# Mutations in a nanobody against ribosomal protein uS4

The target was the small ribosomal subunit protein uS4 from Lentisphaerota.

Target sequence: MAEAAEKKRTGKGAKHTLCRRIGQCIWGMPNCPTNSRTVKKADGREDTSTPRAYPAGQHGPTKRRSKLSTYGELLLEKQKLKAFYDLTEHQLRFIYQKAKSGEGTTGDKLIRNLEMRLASTVYRSGLAKTIWAARQLVSHRHVLVDGKIVDRASYRLKPGQVISINAQRSPVICEIAKGNDVIVPDYLQKDQEACKVTVAREPLPEEIKVDVNIMKVIEFYAR

Starting nanobody, numbered sequentially rather than by an antibody scheme: QVQLVESGGALVQPGGSLRLSCAASGFYYNAKFNRWYRQAPGKEREWVAGILWMSQRKSYEDSVEGRFTISRDDARNTVYLQMNSLKPEDTAVYYCAAVTIARSSKAERYWGQGTQVTVSS

All structures and binding effects described here were predicted by computation, and none was measured.

## R57S

The R57S mutant was predicted to bind less avidly than the starting design, which remained the incumbent, or best design so far. In the binder's CDR2 loop, Arg57 had hydrogen-bonded to the target backbone at Tyr123, Ala128 and Lys129 while resting against Gly28, Tyr123 and Val182. The mutant could not be placed reliably, but serine was probably too short to span these partners.

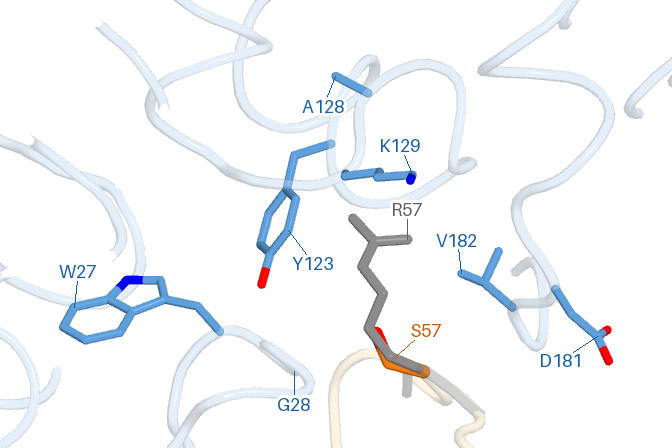
R57S overlaid on the incumbent's pose, with the old side chain gray, the new one orange and target residues, including Tyr123, Ala128 and Lys129, blue. The close-ups each come from a single predicted structure, whose polar contacts are dashed; only those that persist from model to model count as bonds in the text.

## K58H

Versus the incumbent, K58H was expected to bind worse. Lys58 in CDR2 had formed a salt bridge and a backbone-to-backbone hydrogen bond with target Asp181, and had touched Ile183. The mutant's binding geometry was uncertain, though histidine, shorter and mostly uncharged, would be a poor partner for that carboxylate.

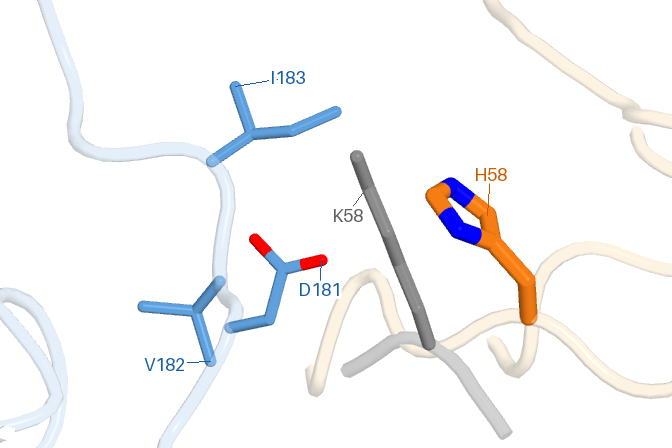
K58H beside target Asp181, Val182 and Ile183.

## R103F

Binding was modelled for R103F, and the mutation hurt it. Arg103 in CDR3 had only grazed target Glu73 and Lys216, and no dependable complex emerged for the mutant. Such faint contacts did not explain the loss.

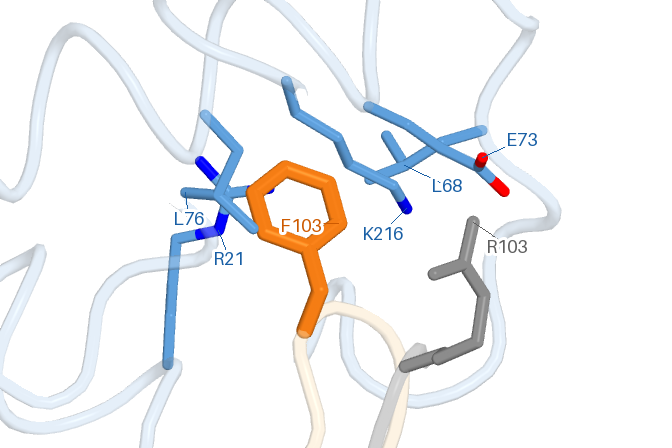
R103F overlaid on the incumbent's pose, near target Glu73, Leu76 and Lys216.

## L52Y

The predicted affinity of L52Y came out far ahead, and this mutant became the incumbent. Leu52 in CDR2 had lain against target Gly28. Tyrosine kept that contact, reached target Cys25 and hydrogen-bonded to Asn35, suggesting that a larger ring with a polar tip suited this loop surface.

The binder also shifted. Its Met54 met target Val212, its Ser55 bonded to the backbone of target Trp27, and its Arg109 replaced its Arg35 in bonding to the backbone of target Thr34. Some of the gain may have come from this rearrangement.

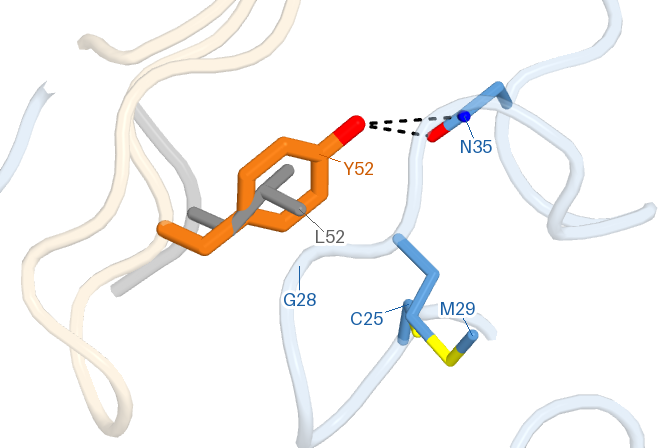
L52Y with target Cys25, Gly28 and Asn35.

## S55T

With S55T, the binder was predicted to engage the target less readily. Ser55 in CDR2 had hydrogen-bonded to the backbone of target Trp27. Threonine still touched Trp27 and reached Phe84 and Tyr123, but lost that bond. Among other changes, binder framework residues Tyr37 and Trp47 parted from target Asn35. The extra methyl group may have disturbed a close polar fit that added packing could not replace.

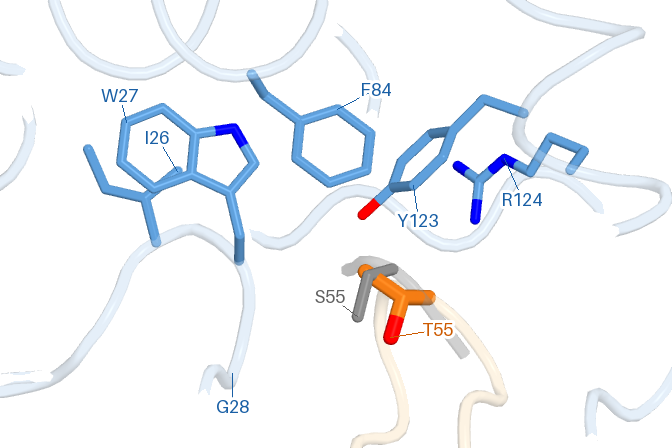
S55T among target Trp27, Phe84 and Tyr123.

## S105G

The computed verdict on S105G was a large loss in affinity. Ser105 in CDR3 had merely brushed target Ile22 and Leu76, and glycine made no lasting contact. However, the binder moved: its Met54 left target Ile26 and Val212, and its Lys58 lost the backbone bond to target Asp181. Glycine may have loosened CDR3, with effects reaching across the interface.

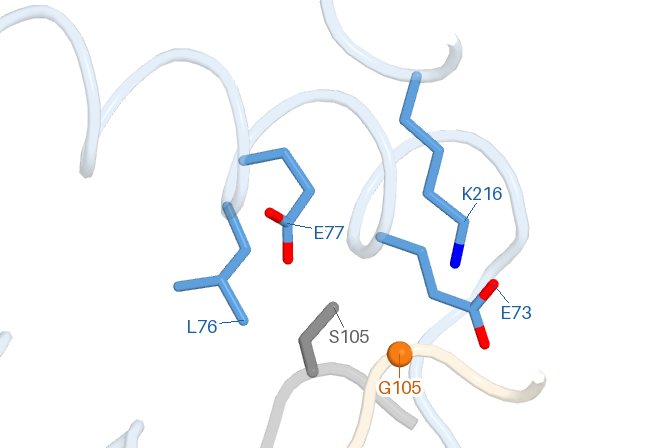
S105G near target Glu73, Leu76 and Glu77.

## Q56T

The Q56T mutant was expected to bind far less avidly than the incumbent. Gln56 in CDR2 had paired its backbone with that of target Ile183 and leaned on Ile183 and Lys209. The mutant yielded no trustworthy arrangement. A short, β-branched threonine may have both lost the packing and strained the backbone pairing.

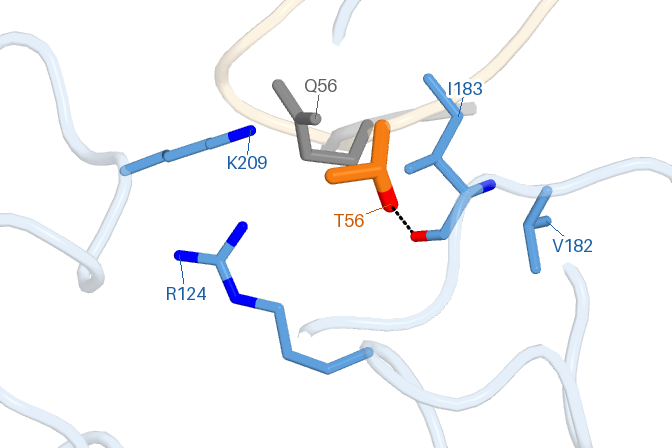
Q56T beside target Ile183 and Lys209.

## F33N

Versus the incumbent, F33N was predicted to bind better, and it was carried forward alongside L52Y. Phe33 in CDR1 had made no persistent contact, whereas asparagine hydrogen-bonded to target Gln24. Binder Arg35 also regained its bond to the backbone of target Thr34.

These polar gains apparently outweighed the loss of binder Tyr52's contact with target Cys25, binder Met54's with Ile26, and binder Lys58's backbone bond to Asp181.

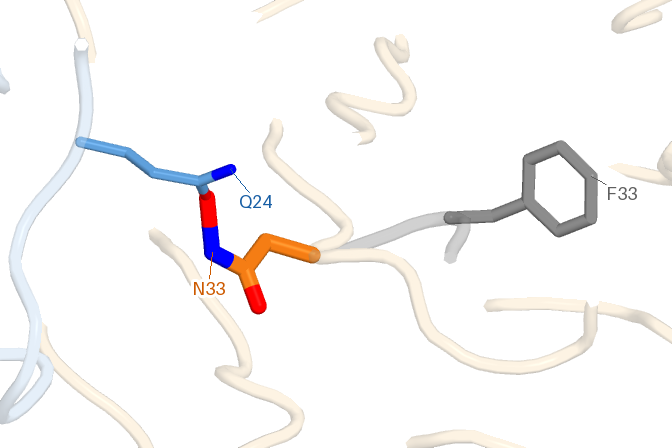
F33N beside target Gln24, with the earlier binder overlaid on the mutant's pose.

## R57Q

Binding was computed for R57Q, and the mutation weakened it. Glutamine kept the bond to the backbone of target Lys129 and touched Pro30, but gave up arginine's bonds to Tyr123 and Ala128 and its packing against Tyr123 and Val182. The binder shifted, separating its Asn33 from target Gln24. A shorter, neutral amide seemed able to do only part of the guanidinium group's work.

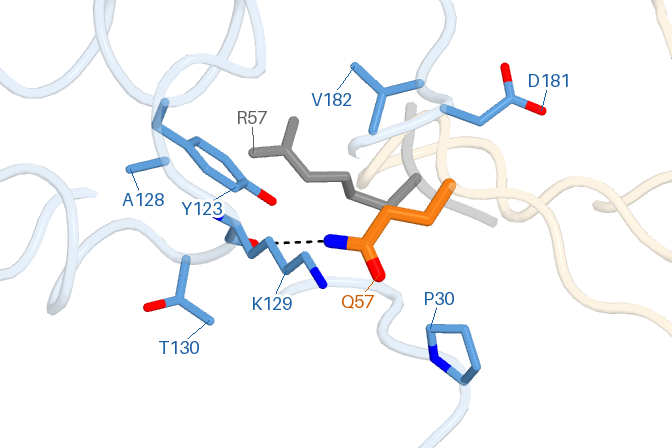
R57Q with target Pro30, Tyr123, Ala128 and Lys129.

## R57D

The modelled affinity of R57D came out far behind the incumbent's. No reliable complex was obtained, so the cause could only be inferred. Arg57 had donated hydrogen bonds to the target backbone, whereas a short, negatively charged aspartate would have none to offer from its side chain and would tend to repel carbonyl oxygens.

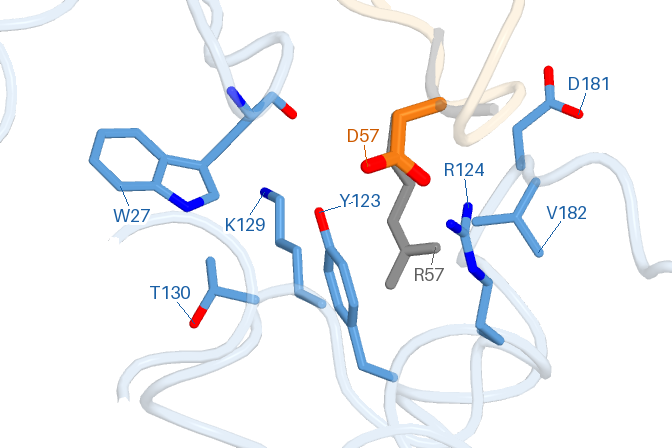
R57D overlaid on the incumbent's pose, near target Tyr123, Lys129 and Asp181.

## M54H

Carrying M54H, the binder was expected to bind less readily. Met54 in CDR2 had nestled among target Phe84, Val210, Asp211 and Val212, with its backbone bonded to Arg124. Histidine kept all of these but Val212, and added packing and a hydrogen bond at target Ile26. Elsewhere, binder Ala102 gained a bond to target Asp211, while binder Arg35 lost its bond to Thr34. This largely nonpolar site probably suited flexible methionine better than a rigid, polar ring.

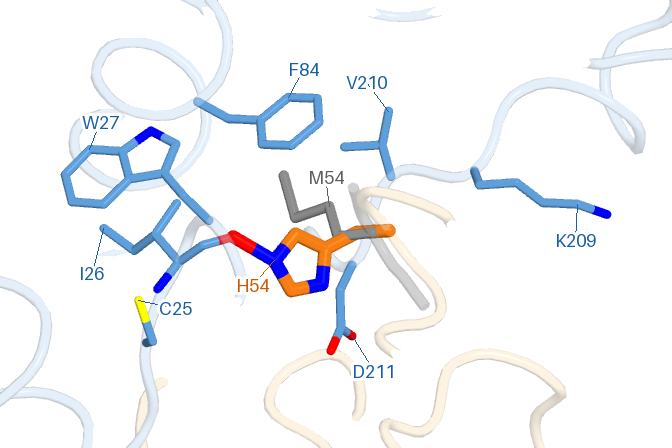
M54H among target Ile26, Phe84, Val210 and Asp211.

## M54D

For M54D, the prediction was a steep fall in affinity. The mutant had no well-defined position on the target. Aspartate would have brought a negative charge close to target Asp211 and removed the nonpolar surface that methionine had presented to Phe84, Val210 and Val212.

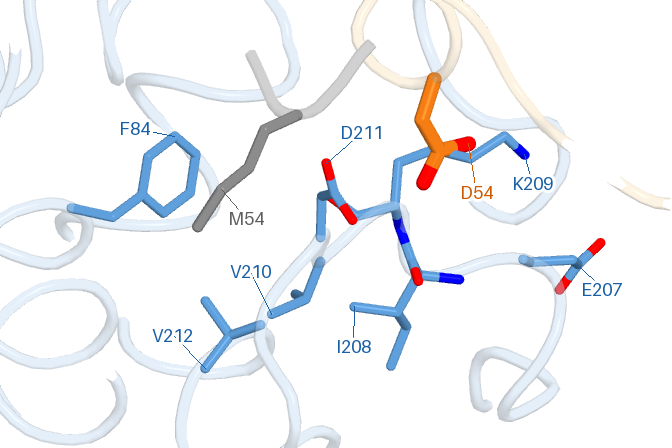
M54D overlaid on the incumbent's pose, with target Phe84, Val210, Asp211 and Val212.

## R57W

The R57W mutant was predicted to bind far less avidly than the incumbent. Its placement was uncertain, but a rigid indole with a single donor seemed unlikely to reproduce arginine's bonds to target Tyr123, Ala128 and Lys129. Bulk alone appeared to be no substitute for a long side chain tipped with several donors.

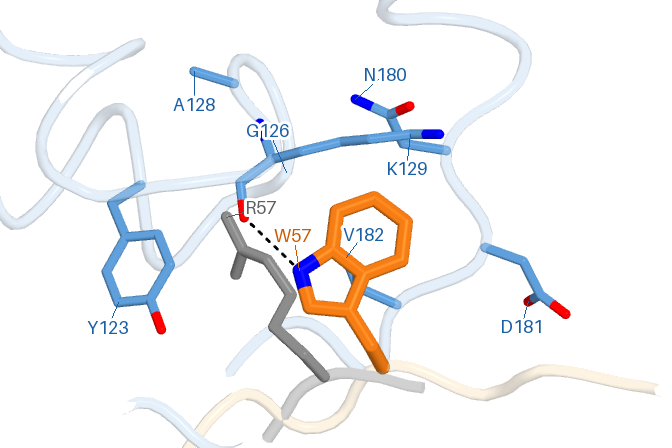
R57W near target Tyr123, Ala128, Lys129 and Val182.

## M54K

Versus the incumbent, M54K was computed to bind far worse. Lysine resembles methionine in shape and might have paired with target Asp211, yet no convincing complex formed. Since both charges fared very poorly here, the likely penalty was burying a charged group beside target Phe84 and Val210.

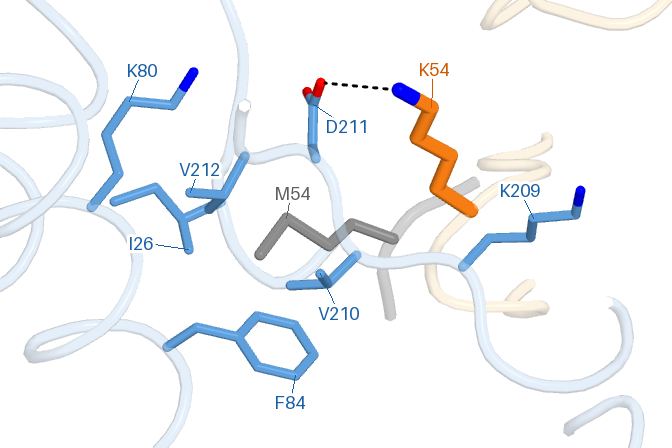
M54K among target Phe84, Val210, Asp211 and Val212.

## Y52D

Binding was modelled for Y52D, which impaired it. Aspartate still touched target Gly28 but lost tyrosine's hydrogen bond to Asn35. As the binder shifted, its Trp47 left target Asn35 and its Ser59 lost a bond to the Gly28 backbone, although its Lys58 recovered the backbone bond to Asp181. Like leucine, aspartate apparently lacked tyrosine's combination of reach and a hydrogen-bonding tip.

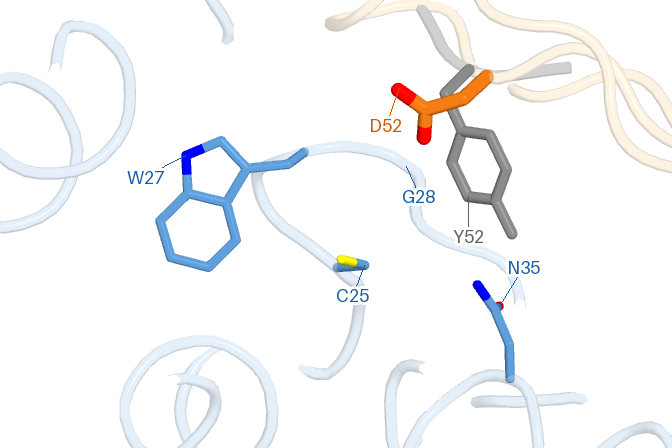
Y52D with target Cys25, Gly28 and Asn35.

## I51F

The predicted affinity of I51F came out ahead, making this mutant the incumbent. At this CDR2 position, both isoleucine and phenylalanine lay against target Ile183. Nearby, binder Trp53 gained contacts with target Val210 and Asp211, while binder Arg35 switched its hydrogen bond from target Thr34 to Gln24. The larger ring may have covered Ile183 more fully or helped seat the loop.

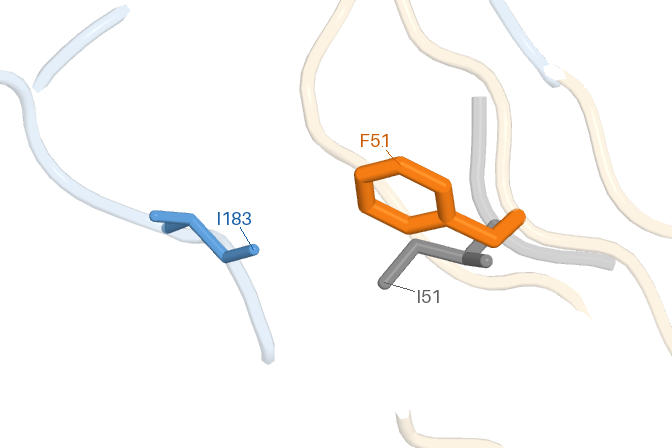
I51F beside target Ile183.

## The resulting design

The best design combined L52Y, F33N and I51F. It was predicted to bind far better than the starting nanobody, and its interface was modelled with confidence.

Final sequence: QVQLVESGGALVQPGGSLRLSCAASGFYYNAKNNRWYRQAPGKEREWVAGFYWMSQRKSYEDSVEGRFTISRDDARNTVYLQMNSLKPEDTAVYYCAAVTIARSSKAERYWGQGTQVTVSS

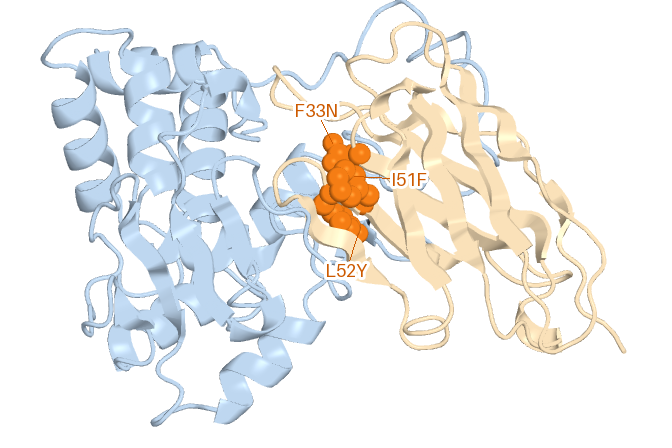
The whole final complex, with the target pale blue, the binder pale orange and side chains that differ from the start as orange spheres.

## What the target wanted from a binder

The predictions favored an interface carried by the binder's CDR2. Phenylalanine was preferred at position 51, against target Ile183, and tyrosine at 52, reaching target Cys25, Gly28 and Asn35. Position 54 called for flexible, nonpolar methionine beside target Phe84 and Val210. The loop's polar residues each had a specific partner: Ser55 bonded to the backbone of target Trp27, Gln56 paired with target Ile183, Arg57 spanned the target backbone at Tyr123, Ala128 and Lys129, and Lys58 matched the charge of target Asp181.

Outside CDR2, the models preferred asparagine to phenylalanine at binder position 33, although Arg35 supplied the hydrogen bond to target Gln24 in the final complex. They also favored keeping Arg103 and Ser105 in CDR3, despite their sparse contacts.

The changes to avoid most, judging by the predicted losses, were a charge at binder position 54, threonine at 56, aspartate or tryptophan at 57, and glycine at 105. New contacts alone did not ensure a predicted gain, as S55T and M54H showed.